# Mutations in a minibinder against a Lachnospiraceae DUF551 protein

The starting design was a 69-residue minibinder that laid two helices against a helical surface of its target, a DUF551 domain-containing protein from Lachnospiraceae. All structures and outcomes described here came from prediction, and no binding was measured.

Target sequence, possibly one domain of the protein: MNVLEKILEEMLNYERVVKTDEDLEWNRAMYRCSEIIRSHMVEKEKVSSAEIISRNIDGKPYYEIKYKKVGEDYYTVGYSSYTLDYVVNWLNECFEFCGEAKVSIGYGKDTNVPSNEGWISVEERLPEDERMVLVTCQTKKGIRSTNRAYYDGAFWHGSGSMSSVTAWQPLPDPYKPK

Starting binder sequence: NDEEERLKRALRGILRSIAREMRSVARDIARLRRMRRRSRRDERKLQNLIYYLRFLGIFYFFILKPLLQ

The predicted pose of the binder on its target:
């Protein structure tokens, strides 16, 4: 086993159980460095398809990638993280895609697609950052409306926050003039 | 010999890639520090970039670079 292979093996012992933002960034940096190391080894392996699966763990989305190497008829489980960018960066730095490789993002079986396409119930999960999102609000009388709001980890903040937020989704991109 | 030289070339490439990442992160940190006013989101991003850079620095200077000696 060469020195780079030994380093990669030892790096698994540096992973932290995520309890704080510091632990998240530690793991992100560690995984990034392992991608970089693999990309400079003798030969990158080629991937024909990949799928990123999002699952709720304790109210937070957790991302795991599965990939299929060229010539294999089975999927291999790759790295996972609470940070989607790390998972995507891991794949891109470690492997080459063949010409028609497919990459998709899916949700686990325990997260059914609701009849309200694109909406995420606050009972299933809450936003992980404070970016502005589209929300559904519902009054005590059951009247539903939409608005913009952000979630700070404890409270929703938006204009006229008189009713309860029940669901959210990312805002669409702004209209681009012709 | 040939394999050792190949591993040294790979290690130098790895160090250059990590150094490039460190410079990119340091640039973002400097930009955030120069802002007159920072939101709570900006402050959290700044702190997270500092954590990330700390690991990169440890890994570069104390783990990988010594292997070239």
């Amino acid at each position: 086993m060469n020195v780079l292979e030994k380093i990669l093996e030892e790096m698994l012992n540096y992973e932290r159980v995520v309890k704080t933002d510091e632990d998240l960034e530690w793991n992100r940096a560690m995984y990034r460095c392992s991608e970089i190391i693999r990309s400079h080894m003798v030969e990158k392996e080629k991937v024909s398809s990949a799928e990123i699966i999002s699952r709720n763990i304790d109210g937070k989305p957790y991302y795991e990638i599965k990939y299929k190497k060229v010539g294999e008829d089975y999927y291999t489980v790759g790295y996972s993280s609470y940070t989607l960018d790390y998972v995507v960066n891991w794949l891109n730095e470690c492997f080459e895609f063949c010409g028609e490789a497919k990459v998709s993002i899916g949700y686990g079986k325990d997260t059914n697609v609701p009849s309200n396409e694109g909406w995420i119930s606050v009972e299933e999960r809450l936003p992980e950052d404070e970016r502005m999102v589209l929300v559904t609000c519902q009054t005590k009388k059951g009247i539903r409306s939409t608005n913009r709001a952000y979630y700070d980890g404890a409270f929703w903040h938006g204009s006229g926050s008189m009713s309860s937020v029940t669901a959210w989704q990312p805002l669409p991109d702004p209209y681009k003039p012709k | 010999n040939d394999e050792e030289e190949r591993l040294k070339r790979a290690l130098r490439g790895i160090l250059r890639s990590i150094a490039r990442e460190m410079r990119s992160v340091a640039r973002d940190i400097a930009r955030l520090r120069r802002m007159r006013r920072r939101s709570r989101r900006d402050e959290r991003k700044l702190q997270n970039l500092i954590y990330y850079l700390r690991f990169l620095g440890i890994f570069y200077f104390f783990i990988l670079k010594p292997l070239l000696q």

On the binder's first helix, I14 and I18 covered a largely nonpolar patch around target C33, I36 and I37, and E21 formed a salt bridge with target R32. On its second helix, Y51 and Y52 lay along a polar stretch from target D21 to R28, and R54 paired with target E22. Farther along, binder F55 and F59 met a hydrophobic surface that included target M11, W26 and M30. This design served as the first running best.

## A10F+L56G

A10F+L56G was predicted to be strongly unfavorable for binding. Binder A10 had rested against target H40, and L56 had grazed target A29 and C33, but the variant could not be placed reliably on the target. Phenylalanine may have crowded a space suited to a methyl group, or glycine may have loosened the second helix. The two effects could not be separated.

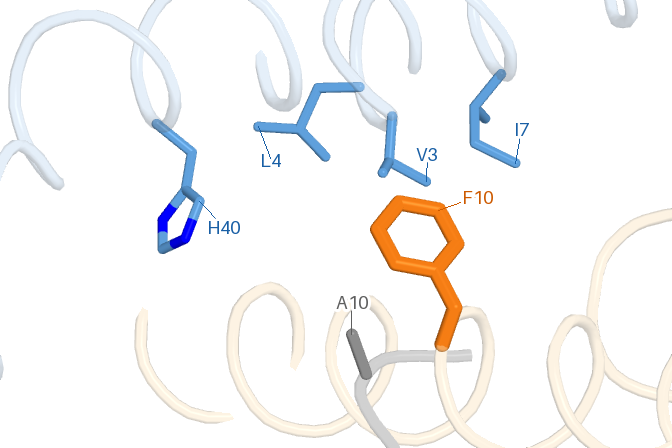
A10F beside target V3, L4, I7 and H40, with the old side chain gray, the new one orange and target residues blue, as in all close-ups. Each close-up shows one of several predicted models, with close polar atoms joined by dashes; the text follows the consensus of the predictions, so the two can differ.

## E21Q+Y52N

Carrying E21Q+Y52N, the design was probably a weaker binder than the running best, and its position became uncertain. Glutamine lacks the charge with which binder E21 had paired with target R32, and asparagine lacks the ring that Y52 had set against target R28 and A29. Either loss could have been responsible.

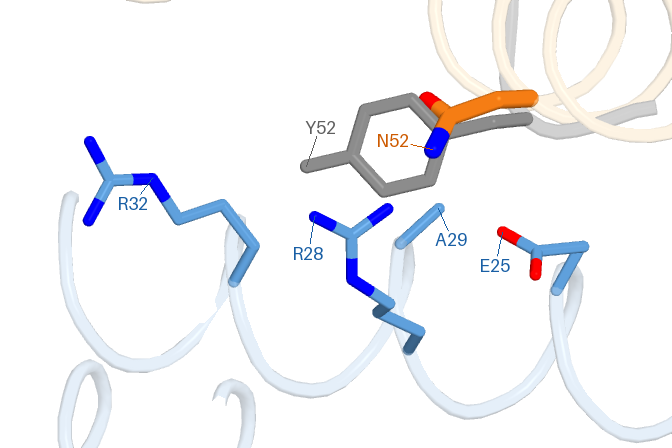
Y52N, overlaid on the earlier pose, with target E25, R28, A29 and R32.

## R44M

Predicted binding by the R44M variant trailed that of the running best. Binder R44 had only brushed target D21, yet with methionine no dependable pose emerged. A positive charge near that aspartate may have helped even without close contact.

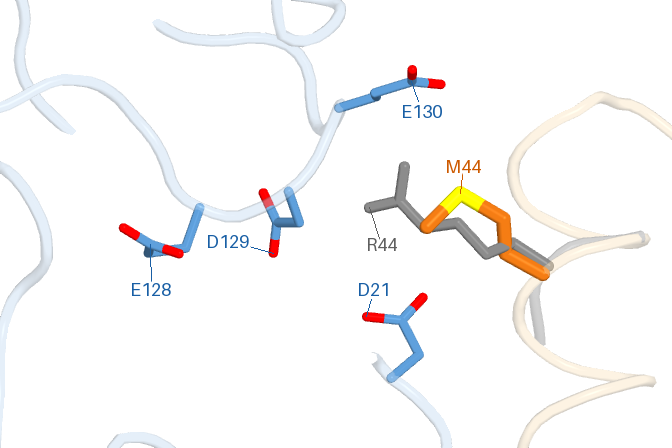
R44M, overlaid on the earlier pose, with target D21, E128, D129 and E130.

## R41E

Swapping in R41E was expected to leave a much weaker binder, and the variant had no well-defined placement. R41, on the binder's second helix, had made no lasting contact with the target, so contacts did not explain the result. The charge reversal might have acted at a distance.

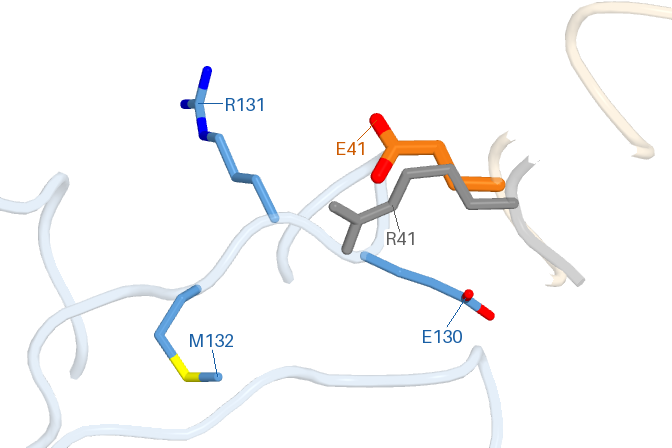
R41E, overlaid on the earlier pose, with target E130, R131 and M132.

## I14M

The computed outcome of I14M was a large loss of binding. Binder I14 had nestled among target L4, I36, I37 and H40, whereas the methionine variant found no settled position. Methionine is also hydrophobic, but it is longer, unbranched and more flexible, which suggested that shape mattered at this site.

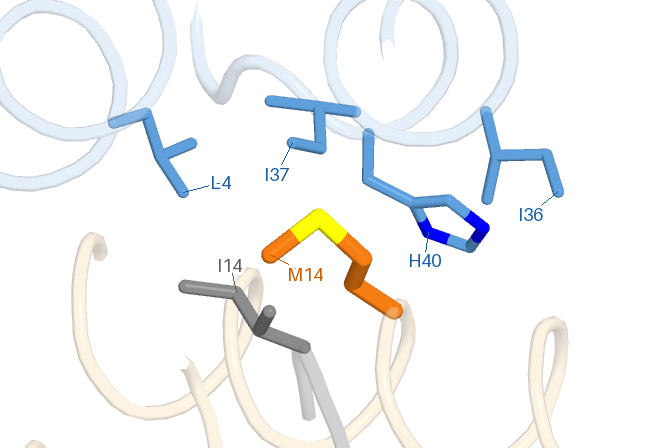
I14M among target L4, I36, I37 and H40.

## R6H+L11N

R6H+L11N was very unfavorable for predicted binding, leaving the arrangement of the complex in doubt. On the binder's first helix, R6 had no persistent target partner and L11 only skimmed target L4. Such sparse contacts explained little, although a polar asparagine in place of leucine might have disturbed the binder's own fold.

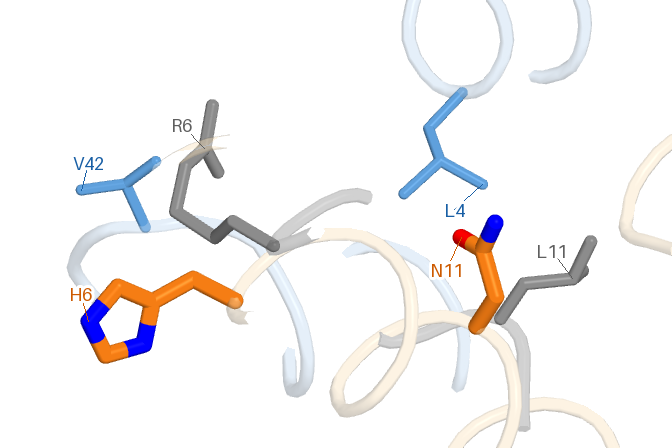
R6H+L11N, overlaid on the earlier pose, with target L4 and V42.

## R41H

With R41H, the design was predicted to bind more weakly than the running best. Neither arginine nor histidine at this binder position touched the target consistently. The results were compatible with a preference for positive charge, since mostly neutral histidine cost less than negative glutamate, but no contact confirmed this.

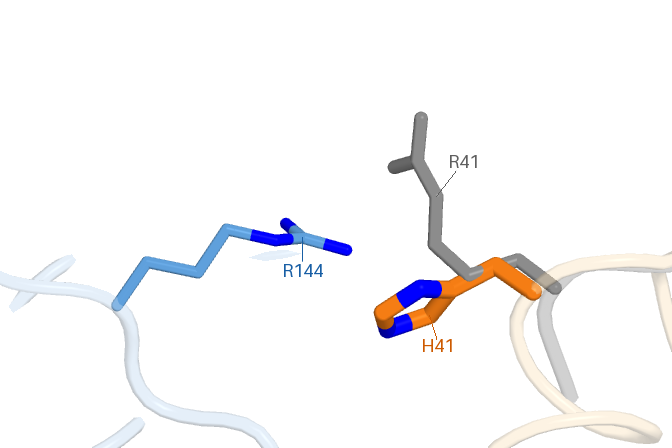
R41H with target R144, the old binder overlaid on the new pose.

## L67F

Modelled binding by the L67F variant resembled that of the running best, and the mutation was not kept. Near the binder's C terminus, phenylalanine retained leucine's contact with target I7 and also reached V3. The binder shifted, bringing Y52 against target R32 and F55 against M11. However, binder I14 left target L4 and I36, and S17 also left I36, so the gains and losses may have cancelled.

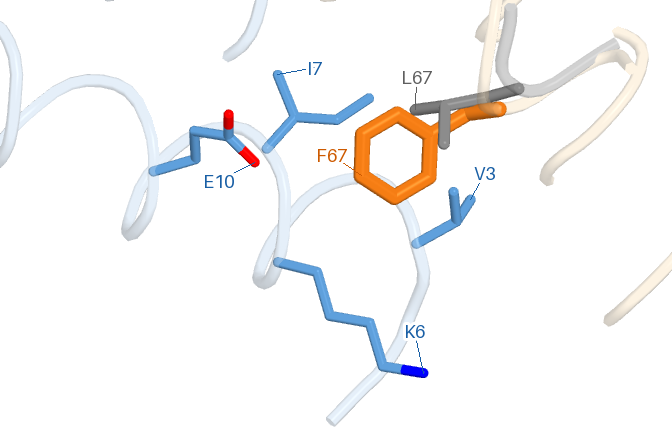
L67F with target V3, K6, I7 and E10, the old binder overlaid on the new pose.

## F55V+F59L

Introducing F55V+F59L was predicted to weaken binding greatly, and no reliable pose remained. Binder F55 had covered target W26, A29, M30 and C33, while F59 had met M11, C33 and I37. Shrinking both rings at once probably left this hydrophobic surface poorly filled, though neither mutation could be blamed individually.

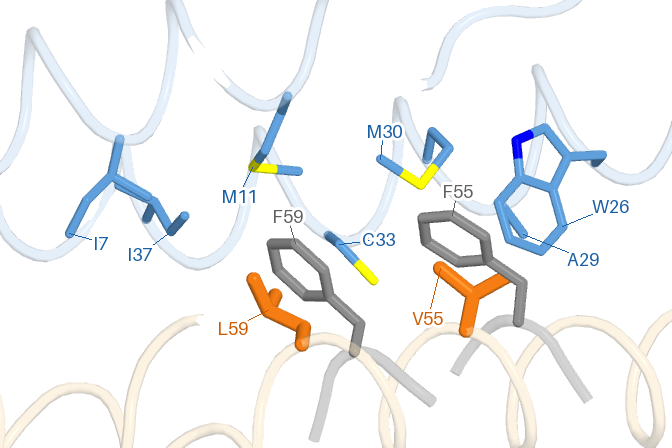
F55V+F59L with target I7, M11, W26, A29, M30, C33 and I37.

## S17Y+E21Y

The predicted outcome of S17Y+E21Y was a steep loss of binding, with the binder's placement unresolved. Binder S17 had sat against target I36, one helical turn from the salt bridge between E21 and target R32. The tyrosines removed that charge pairing and added considerable bulk to one face of the helix, and either could have been costly.

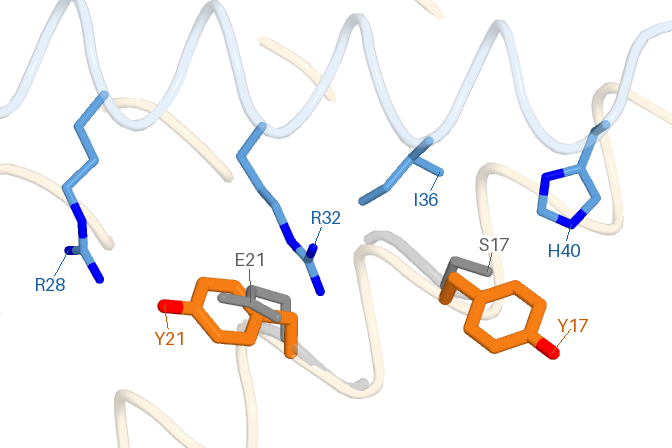
S17Y+E21Y, overlaid on the earlier pose, with target R28, R32, I36 and H40.

## I14V

I14V was computed to be unfavorable for binding, and it too lacked a trustworthy pose. Valine keeps isoleucine's branching but is one carbon shorter, so it may have underfilled the space among target L4, I36, I37 and H40. Its penalty was smaller than methionine's, consistent with a site that preferred both the branching and the size of isoleucine.

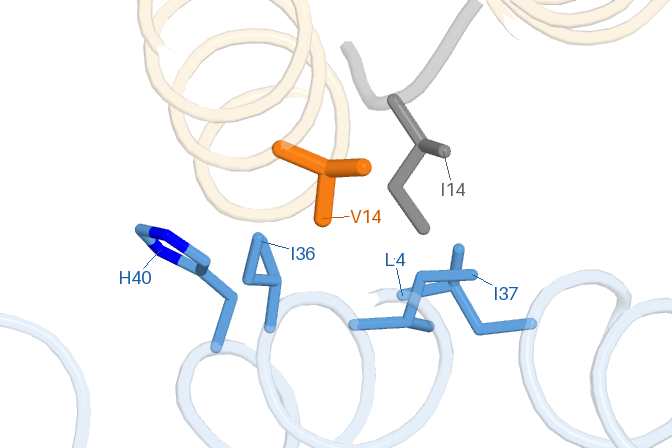
I14V among target L4, I36, I37 and H40.

## R20A

Carrying R20A, the design was predicted to be a far stronger binder, and it became the running best. Neither side chain at this first-helix position made a sustained target contact, but the pose changed. Binder E21 lay more closely against target R32, N48 reached D21, and Y52 reached E25. Meanwhile, binder L7 lost target N2, I14 lost L4, and R54 lost its salt bridge with E22.

The benefit was apparently indirect. Alanine favors helices, and removing an arginine next to E21 may have freed that glutamate to engage the target, although the contacts established neither explanation.

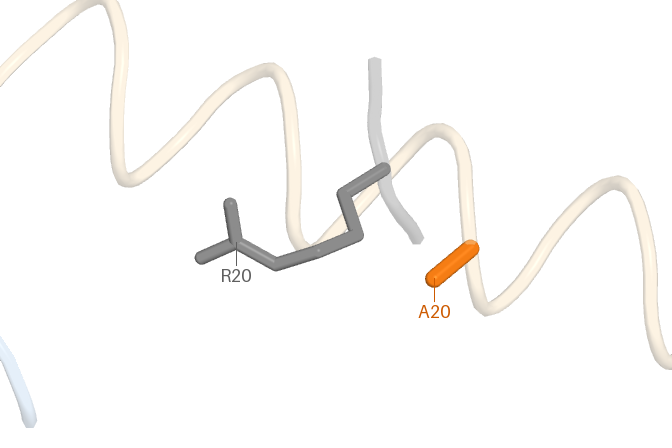
R20A, with no target residue close enough to be drawn.

## R44G+N48F

Predicted binding by the R44G+N48F variant fell far below that of the running best, which now carried R20A. In that design, binder R44 formed a salt bridge with target D21, and N48 lay against D21 and E25. The variant, which could not be positioned with confidence, had given up the charge and put a nonpolar ring where a polar residue had faced these acids. The earlier R44M result suggested that losing arginine contributed.

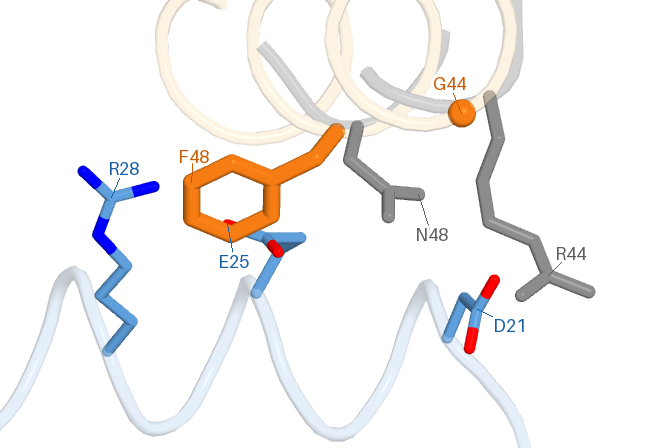
R44G+N48F, overlaid on the earlier pose, with target D21, E25 and R28.

## S17D+F55D

Swapping in S17D+F55D was expected to give a stronger binder, and both mutations joined R20A in the running best. Binder D17 kept serine's contact with target I36 and added a hydrogen bond to H40. Binder F55 had by now moved to lie against target E22, E25 and W26. Its replacement, D55, still touched W26 and hydrogen-bonded to that residue's backbone. The pose shifted again, restoring the salt bridge from binder R54 to target E22.

A ring at position 55 was therefore dispensable in this background, perhaps because it had come to face a more polar surface. How much each aspartate contributed remained unknown.

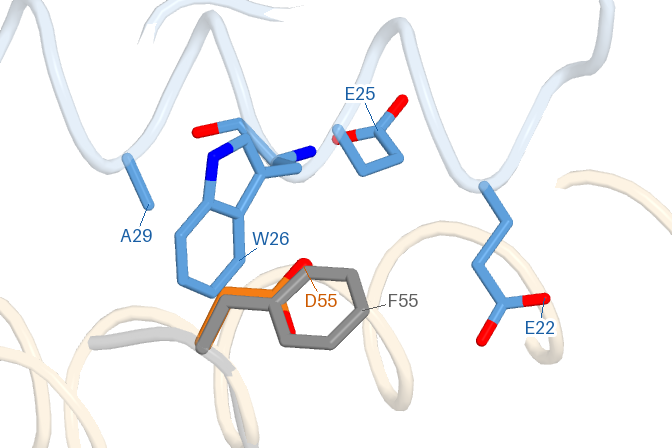
F55D with target E22, E25, W26 and A29, the old binder overlaid on the new pose.

## K45R

The modelled outcome of K45R was no real change in binding, and lysine was retained. Neither residue at this second-helix position held a stable contact with the target. Exchanging one long, positive side chain for another presumably altered little.

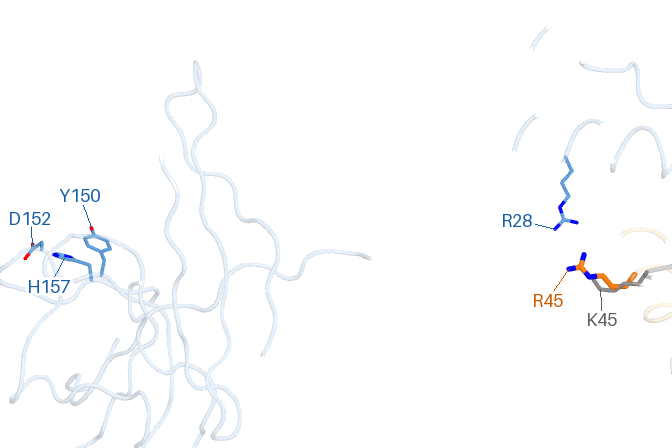
K45R with target R28, Y150, D152 and H157.

## E21S+L56E

E21S+L56E was predicted to be highly unfavorable for binding, and the complex lost its defined pose. Serine could supply neither the reach nor the charge that binder E21 had offered target R32. Glutamate at binder position 56 introduced a charge where leucine had rested on nonpolar target A29. Both were plausible causes, and neither was tested alone.

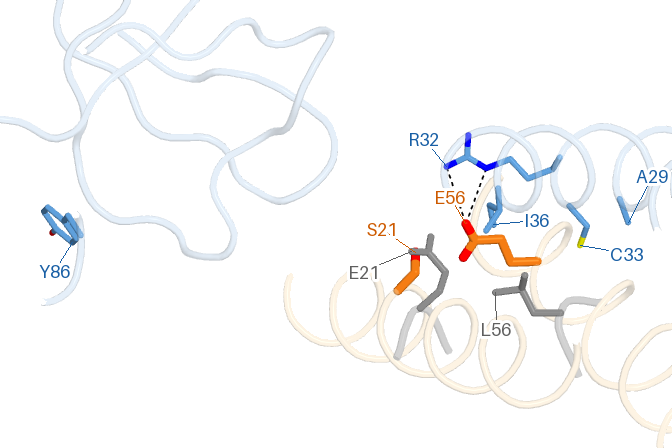
E21S+L56E with target A29, R32, C33, I36 and Y86.

## The overall best design and the target's preferences

The best design carried S17D+R20A+F55D. It had a confidently modelled interface and was predicted to bind far better than the starting design.

Final binder sequence: NDEEERLKRALRGILRDIAAEMRSVARDIARLRRMRRRSRRDERKLQNLIYYLRDLGIFYFFILKPLLQ

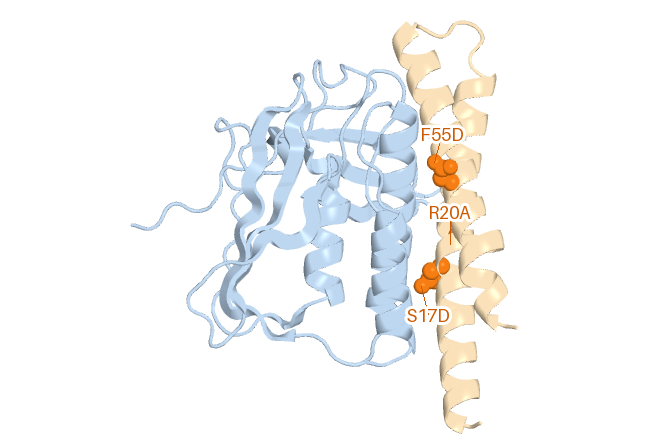
The whole final complex, with the target pale blue, the binder pale orange and side chains differing from the start as orange spheres.

The predictions favored a closely fitted hydrophobic center. Isoleucine suited binder position 14, against target I36, I37 and H40, better than methionine or valine. In the final model, binder F59 spanned target M11, Y14, W26, A29, M30 and C33, with I18, L56 and I58 adding nonpolar contacts. At binder position 67, leucine and phenylalanine served about equally beside target I7.

Around that center, the predictions favored complementary polar groups: binder E21 opposite target R32, R44 opposite D21, and R54 opposite E22. Binder N48, Y51 and Y52 lined the stretch around target E25. Aspartates at binder positions 17 and 55 were favored as a pair, hydrogen-bonding to target H40 and the W26 backbone. Away from direct contact, alanine was preferred at binder position 20 and arginine at 41.

The changes to avoid, according to the predictions, were reshaping I14 and removing the positive charge of R41 or R44. Replacing E21, putting glycine or glutamate at 56, and shrinking F55 and F59 together also fared poorly, although that evidence came only from paired mutations.